Biochemist: The target is a nuclear transport factor 2 family protein from Oxalobacteraceae: MKIVFSFAVLTCSLLLSLHQPASAENTGVSEKQVGKIIGQFQDAIKNKDIAGFMGLFLREDVTWTAAYTDASVERYNASIKNTKEPLATRVQAGGSPRKFIESIAKNKAPQSEIFSNVRIDTDGDIAHVWFDYTFMVGTYKSAWGKESWQLVRTETGWKISAVTWSSEENPVQPDA

The starting binder is a nanobody, numbered sequentially along its chain: EVQLVESGGGLVQAGGSLRLSCVASGIDIGMKSLAWYRQPPGNERDWVATIRVFEKFEADSVKGRFTVSRDNAKNTLYLQMNSLEPEDTATYYCWDRFNDIWGQGTLVTVSS

Predicted starting complex, target first:
Amino acid sequence: MKIVFSFAVLTCSLLLSLHQPASAENTGVSEKQVGKIIGQFQDAIKNKDIAGFMGLFLREDVTWTAAYTDASVERYNASIKNTKEPLATRVQAGGSPRKFIESIAKNKAPQSEIFSNVRIDTDGDIAHVWFDYTFMVGTYKSAWGKESWQLVRTETGWKISAVTWSSEENPVQPDA
Amino acid sequence: EVQLVESGGGLVQAGGSLRLSCVASGIDIGMKSLAWYRQPPGNERDWVATIRVFEKFEADSVKGRFTVSRDNAKNTLYLQMNSLEPEDTATYYCWDRFNDIWGQGTLVTVSS
């Protein structure tokens, strides 16, 4: 008789918990969590932090793809016009987050990215981030463009699953 | 100002190896394109290899024998030359495409 009473109480408690919609509340929290990833990305570059940078990504081999502007490709190809060097193409997909941050860490020069006009779109399970970037070497604006991230929420937090960016190479070299 | 300084040339027997260095100053090579050219005696300057941000290329005549690379910490471009042939005899130059600046060159002589 006591066992049947305890079983009925557990059944009622389980039924009441099924009515809570979690997905609507996750959007605001998810935007803040993705916003933190954006800050950590910038900080890892500035601090040359390989482990901190790599921790932001789902895997080693996530999408890591540049699309150069027509103007940048055209200027490059004009400069090699009379050579046997293969022409530059618009898409470069041979990189990785690890190769990128290792290059940053090996370079003694201060390097950073400045983000602006950041947009975060999420349903709490996946996210898209869209922003303007400028890549800095010291005070020199080396390149700029648009950057796009795809993210997924995992059991250990949000992870970047793809990065694609456009790149305008600064046509003016830094002062000597 | 941008300066490029090549070194590592010399006399080597056919089948031997050399590594050329090009130390850059006034630019950060890590995010830029740099190239190796060579000028054989009595001939025009010819393209050997290029390193870009994400890609590298070697000329068909040296592919599989020469490898271009860089060390961003030393701001230095390298050319590893293996299985050298007498036809590889030339003055080797590094080139900064963006500034159109050449190094002074380093002579490689491959004896038969």

Structural biologist: None of these binders has been made or tested, so every structure and outcome is a prediction.

Biochemist: The first mutant combines K32Q and F98I. The binder's Lys32, in CDR1, has no steady target contact, while Phe98, in CDR3, rests on the target's Pro171, Val172 and Gln173. How would the pair change engagement?

Structural biologist: It greatly weakens predicted engagement, so the starting design remains our best, the incumbent. No reliable pose emerges. Losing the aromatic ring against that loop may matter, but I can't separate the two mutations.

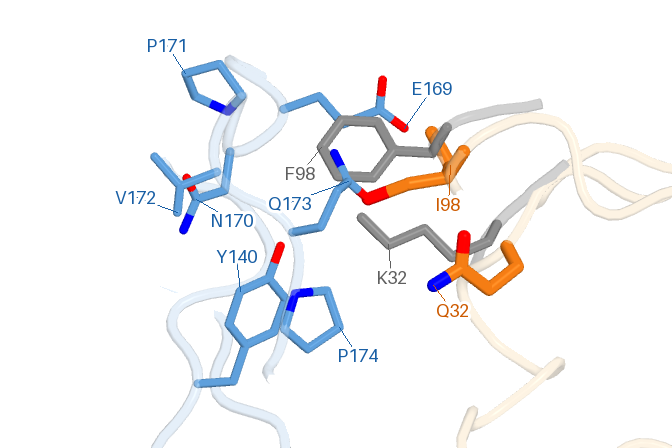
F98I and K32Q, with old side chains in gray, new ones in orange and target residues, including Pro171, Val172 and Gln173, in blue. Throughout, dashed lines are the polar contacts of just the one model drawn; the text goes by what most predictions agree on, which may be fewer bonds.

Biochemist: Take E55Q in CDR2 with N99F in CDR3. Glu55 hydrogen-bonds to the target's Gln92, and Asn99 lies against its Gln173. Beneficial, detrimental or neutral?

Structural biologist: Beneficial in the prediction, and this becomes the incumbent. Gln55 meets the target's Ala93, while Phe99 spreads over its Val172, Gln173 and Pro174. A ring covering that largely nonpolar stretch is a plausible gain, though either mutation could contribute.

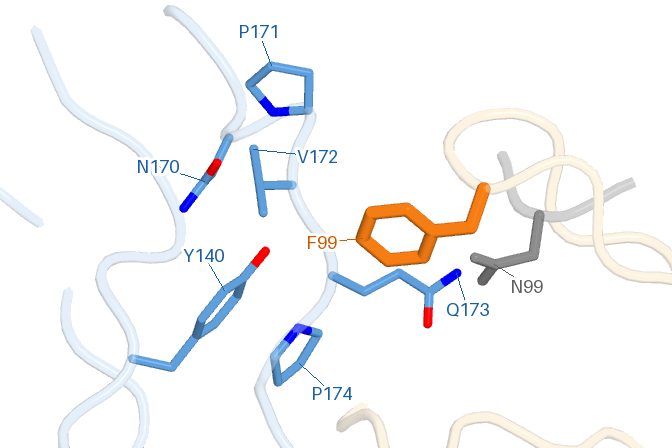
N99F beside target residues Tyr140 and Asn170 through Pro174.

Biochemist: How do I27L in CDR1 and F57L in CDR2 alter recognition? Ile27 touches the target's Pro174, and Phe57 sits on its Pro86.

Structural biologist: Predicted recognition is about the same, so neither is kept. Leu27 has no steady partner, and Leu57 only grazes Pro86. The binder's Phe98 gains a backbone hydrogen bond to the target's Gln173, which may help offset those losses.

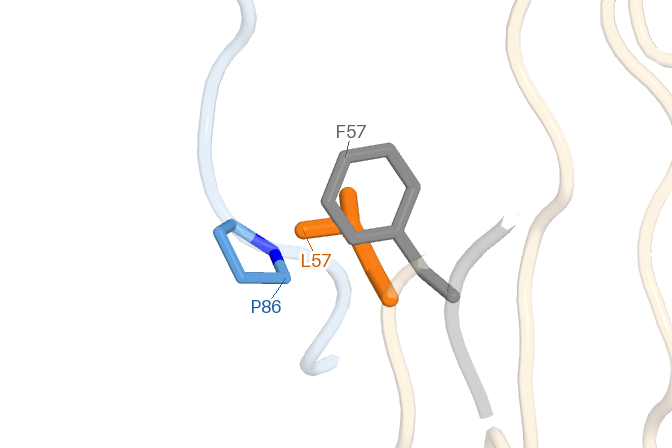
F57L beside the target's Pro86.

Biochemist: Now S33N in CDR1 with I101Y in CDR3. Ser33 nestles against the target's Tyr76 and hydrogen-bonds to it, while Ile101 hardly reaches its Gln173. What happens to engagement?

Structural biologist: It weakens in the model, and the incumbent stays. Asn33 touches Tyr76 without the hydrogen bond, and Tyr101 remains peripheral. Perhaps a larger residue fits poorly beside Tyr76, but the cost could come from either mutation.

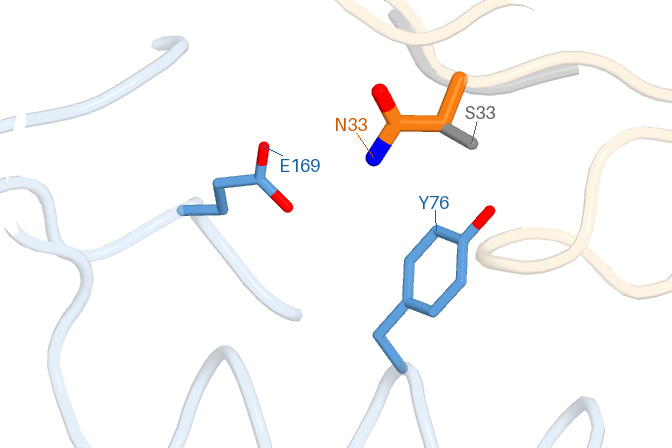
S33N with the target's Tyr76 and Glu169.

Biochemist: G30Q adds a side chain in CDR1, where Gly30 just brushes the target's Ser103 and Asn107. Which label would you choose?

Structural biologist: Neutral, by prediction, and it isn't carried forward. Gln30 hydrogen-bonds to the target's Ser103, Asn107 and Gln111. Polar groups must give up water to pair with each other, which may be why the new bonds bring no clear gain.

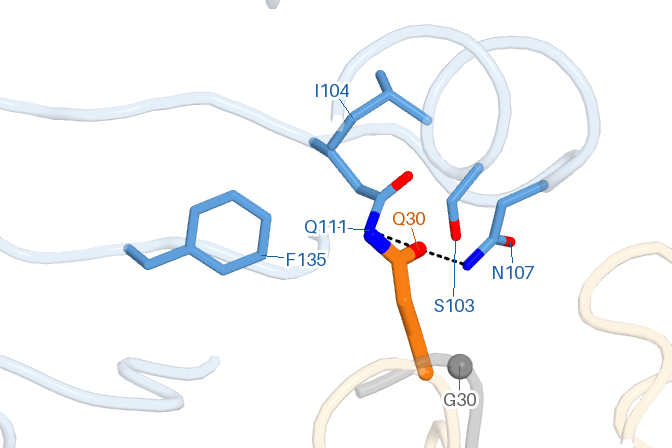
G30Q among target residues including Ser103, Asn107 and Gln111.

Biochemist: F57V replaces the CDR2 ring that rests on the target's Pro86. How does that alter recognition?

Structural biologist: Predicted recognition worsens sharply, so Phe57 stays. Val57 contacts the target's Glu85 instead of Pro86, and some CDR1 packing disappears too. Since leucine is tolerated here, I suspect that valine, shorter and branched next to the backbone, is the wrong shape to support this target loop.

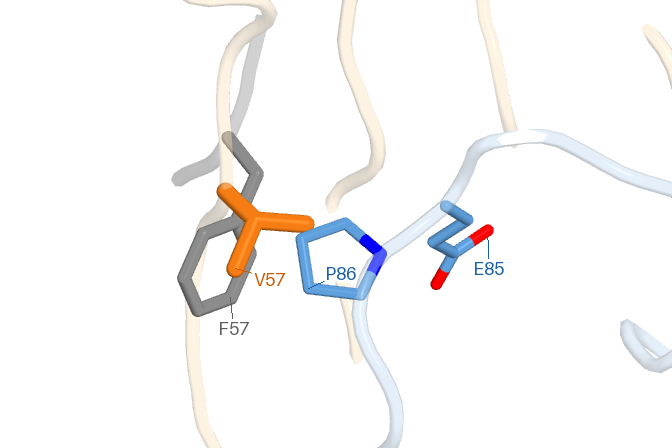
F57V with the target's Glu85 and Pro86.

Biochemist: Also in CDR2, Thr50 lies against the target's Glu85 and hydrogen-bonds to it. How would T50Y change engagement?

Structural biologist: It greatly weakens computed engagement, and Thr50 is retained. There is no trustworthy pose to inspect. Tyrosine still has a hydroxyl, but carries it at the end of a large ring that probably can't fit where threonine meets the carboxylate.

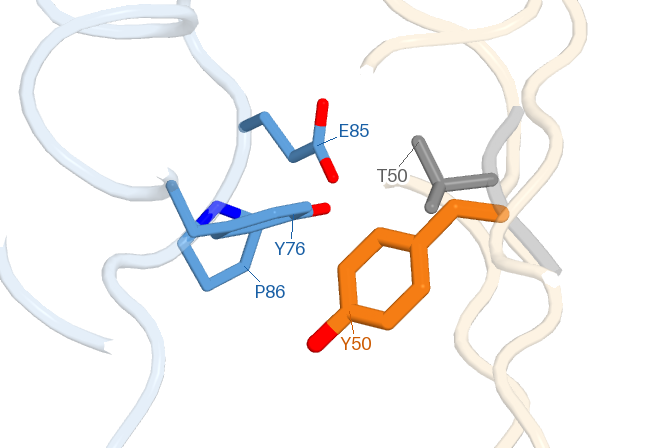
T50Y with the target's Tyr76, Glu85 and Pro86.

Biochemist: Choose a label for G30N with R52I. Gly30 skims the target's Ser103 and Asn107. Arg52, in CDR2, forms a salt bridge with the target's Glu85, hydrogen-bonds to its Tyr76 and Pro86 backbone, and leans on Tyr76 and Ala88.

Structural biologist: Neutral in the prediction, so the incumbent holds. Asn30 hydrogen-bonds to Ser103, and Ile52 keeps only the Ala88 contact. Arginine's polar network may be worth less than it appears, or new contacts, such as the binder's Val53 against the target's Tyr68, may compensate.

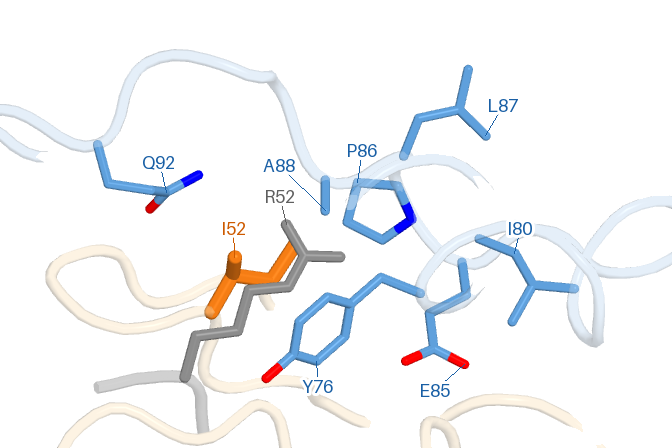
R52I among target residues including Tyr76, Glu85, Pro86 and Ala88.

Biochemist: In CDR3, Arg97 lies against Tyr76 and Ser79 on a target helix. How does R97P alter recognition?

Structural biologist: Predicted recognition improves greatly, making this the incumbent. Pro97 fits against the target's Tyr76 and Ile80, and its backbone hydrogen-bonds to Ser79. The compact ring probably suits that nonpolar helix face while holding CDR3 in a useful shape. The gain comes even though the binder's Ser33 and Arg52 lose their hydrogen bonds to Tyr76.

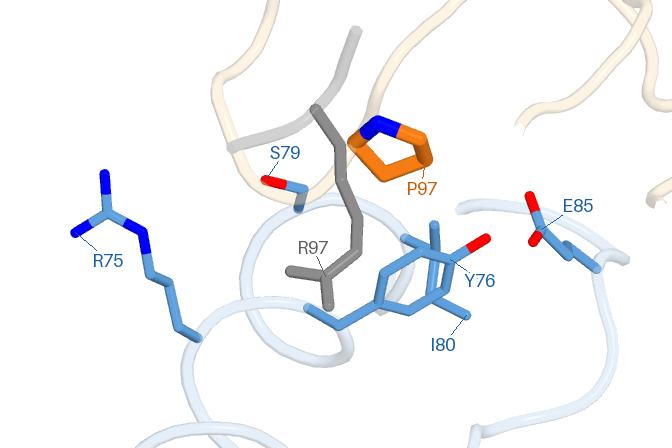
R97P with target residues including Tyr76, Ser79 and Ile80.

Biochemist: Consider F54S and Q55T, both in CDR2. Phe54 covers the target's Trp64, Trp165 and Gln92 through Gly95, whereas Gln55 now scarcely meets Gln92. How would engagement change?

Structural biologist: Modelled engagement is essentially unchanged, and neither is adopted. Ser54 only skims Gln92, Gly94 and Gly95, and Thr55 stays marginal. The contacts don't explain why giving up so much aromatic packing costs so little.

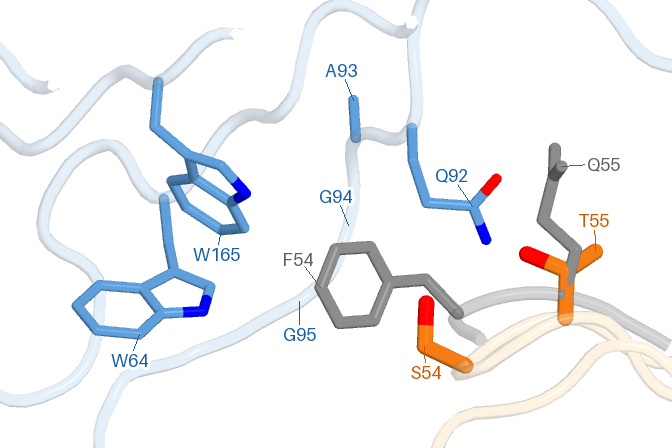
F54S and Q55T with the target's Trp64, Gln92 through Gly95, and Trp165.

Biochemist: What label fits R52Y? In this incumbent, Arg52 pairs with the target's Glu85, hydrogen-bonds to the backbone of its Pro86 and Leu87, and touches its Ala88.

Structural biologist: Neutral is the prediction, so Arg52 stays. Tyr52 rests against the target's Tyr76, Ala88 and Gln92. Packing apparently substitutes for the salt bridge, consistent with the earlier tolerance of isoleucine.

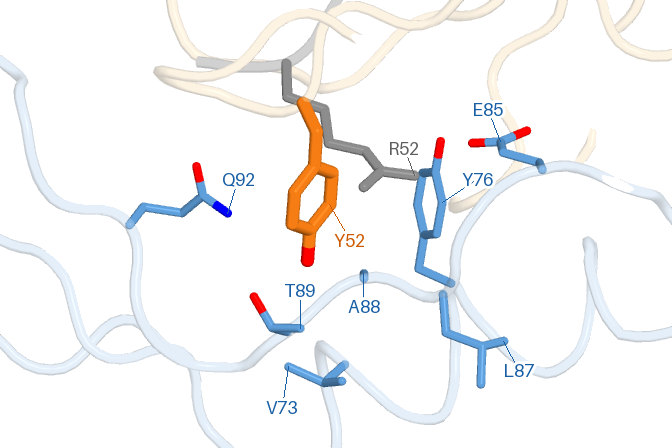
R52Y among target residues including Tyr76, Glu85, Ala88 and Gln92.

Biochemist: Asp28, in CDR1, hydrogen-bonds to the target's Asn107. What does D28E do to recognition?

Structural biologist: Computed recognition stays about level, and Asp28 is kept. Glu28 preserves the bond and also reaches the target's Ala109 and Val137. With the same charge and the same partner, the extra length seems to add little.

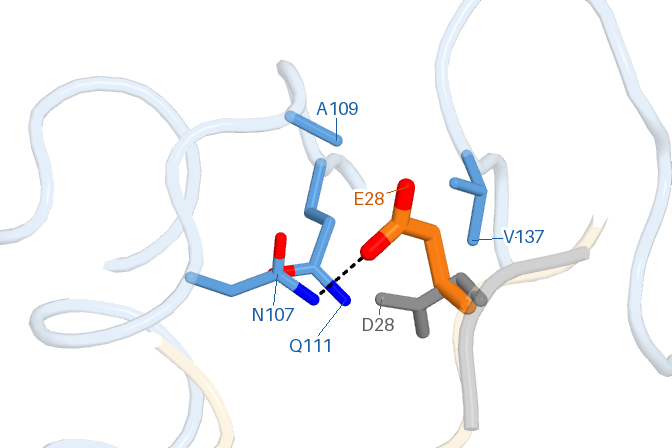
D28E with the target's Asn107, Ala109, Gln111 and Val137.

Biochemist: CDR3's Phe98 now lies between the target's Ser72, Arg75 and Tyr76 and its Glu169, Asn170 and Pro171, with a backbone hydrogen bond to Arg75. How would F98Y change engagement?

Structural biologist: It leaves predicted engagement much the same, so the incumbent stands. Tyr98 keeps those neighbours and hydrogen-bonds to Arg75 and the Glu169 backbone. The shared ring probably does most of the work.

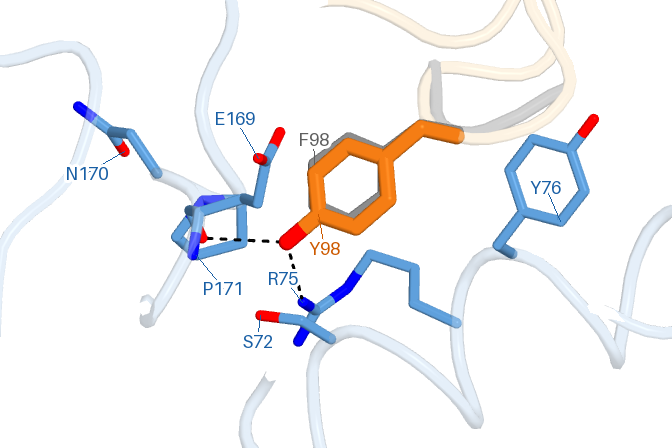
F98Y with the target's Ser72, Arg75, Tyr76 and Glu169 through Pro171.

Biochemist: Take G26A in CDR1 with F99N in CDR3. Gly26 brushes the target's Pro174, and Phe99 covers its Pro171, Val172 and Gln173. Beneficial, detrimental or neutral?

Structural biologist: Strongly detrimental in the model, so both are dropped. Ala26 has no steady contact, and Asn99 hydrogen-bonds to the target's Tyr140 and Asn170 backbone. The binder's Pro97 also loses hold of the target's Ser79 and Ile80. Polar bonds may be a poor replacement for the ring, although this mutant doesn't isolate that change.

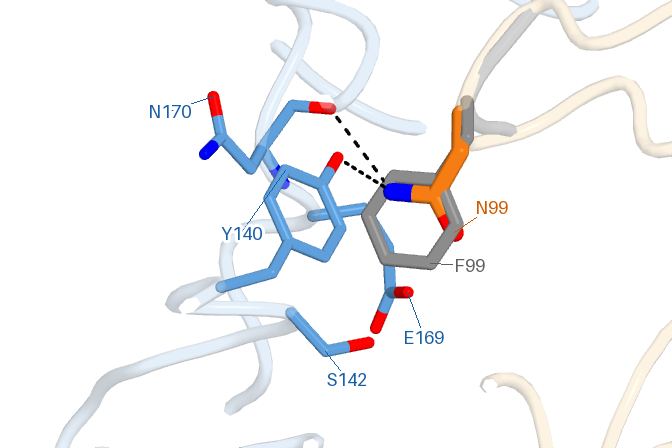
F99N, with the old binder laid onto the new pose, near the target's Tyr140, Ser142, Glu169 and Asn170.

Biochemist: How does P97I alter recognition? That CDR3 proline contacts the target's Tyr76 and Ile80, and its backbone bonds to the target's Ser79.

Structural biologist: Predicted recognition worsens, and Pro97 stays. Ile97 keeps Tyr76 but loses Ile80 and the bond to Ser79. Being nonpolar is apparently not enough, which points to proline's shape and restricted backbone.

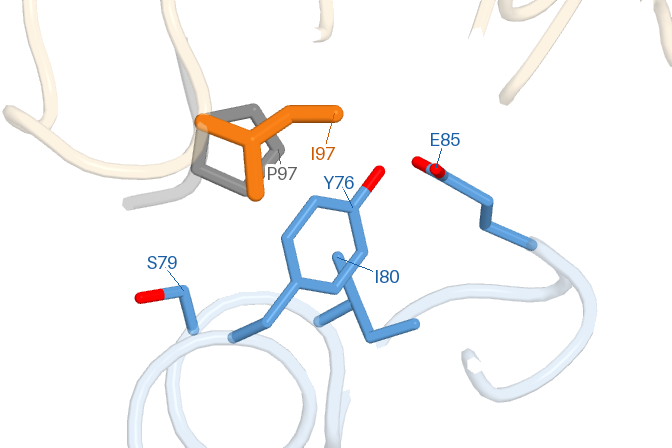
P97I with the target's Tyr76, Ser79, Ile80 and Glu85.

Biochemist: Now G26A with S33G, both in CDR1. Gly26 lightly touches the target's Pro174, and Ser33 sits against its Tyr76. How would engagement respond?

Structural biologist: It is predicted to stay about the same, leaving the incumbent in place. Ala26 skims the target's Pro174 through Ala176, and Gly33 hardly reaches Tyr76, so the serine side chain looks dispensable. Tolerance of G26A here also makes F99N the likelier cause of the earlier loss.

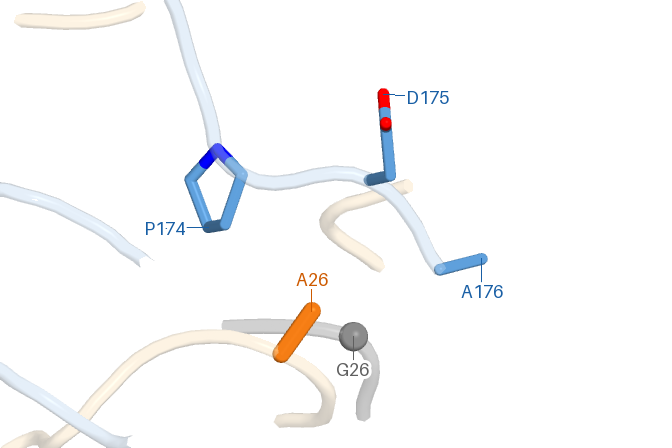
G26A beside the target's Pro174, Asp175 and Ala176.

Biochemist: Choose a label for S33L in CDR1 with T50I in CDR2. Ser33 contacts the target's Tyr76, while Thr50 touches and hydrogen-bonds to its Glu85.

Structural biologist: Strongly detrimental, by prediction, and neither is kept. The binder finds no dependable pose. Leucine may crowd Tyr76, and isoleucine has no hydroxyl to offer Glu85, so either or both could be responsible.

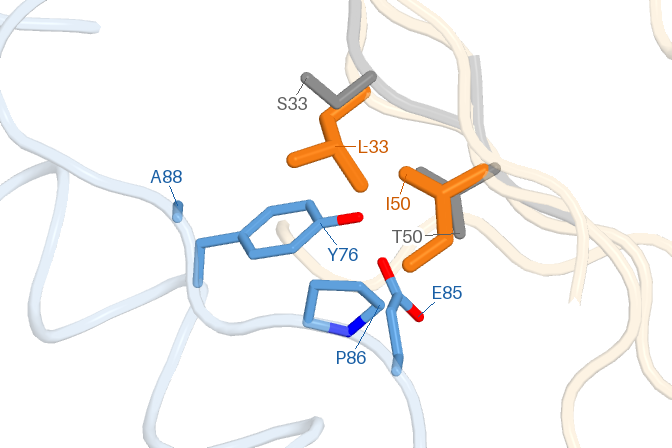
T50I and S33L, with the mutant laid onto the earlier design's pose, near the target's Tyr76, Glu85, Pro86 and Ala88.

Biochemist: Which design is best overall?

Structural biologist: The one carrying E55Q, R97P and N99F, which is predicted to be far better than the start and has a confidently modelled interface: EVQLVESGGGLVQAGGSLRLSCVASGIDIGMKSLAWYRQPPGNERDWVATIRVFQKFEADSVKGRFTVSRDNAKNTLYLQMNSLEPEDTATYYCWDPFFDIWGQGTLVTVSS

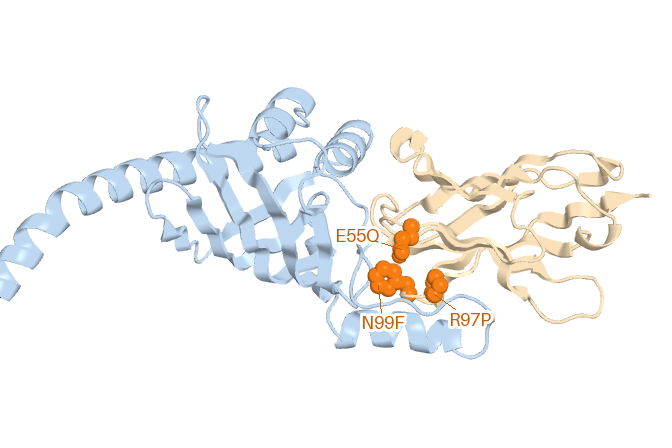
The whole final complex, with the target pale blue, the binder pale orange and the side chains that differ from the start as orange spheres.

Biochemist: So what does this target want from a binder?

Structural biologist: The predictions favor a run of rings in CDR3. Proline at 97, against the target's Tyr76 and Ile80, has the clearest support. Phenylalanine or tyrosine at 98 fits between that helix and the target's Glu169 through Pro171. Phenylalanine at 99 covers the adjoining loop, though its evidence comes from paired mutations.

Against the target's Glu85 and Pro86, they favor a small hydrogen-bond donor, threonine, at binder position 50, and phenylalanine or leucine at 57. Binder position 33 seems best kept small. Positions 28, 30, 52 and 54 are more permissive, and extra hydrogen bonds alone bring no clear predicted gain.

They argue against tyrosine at 50, valine at 57 and isoleucine at 97 and, less certainly, against enlarging residue 33 or removing the aromatic rings at 98 and 99.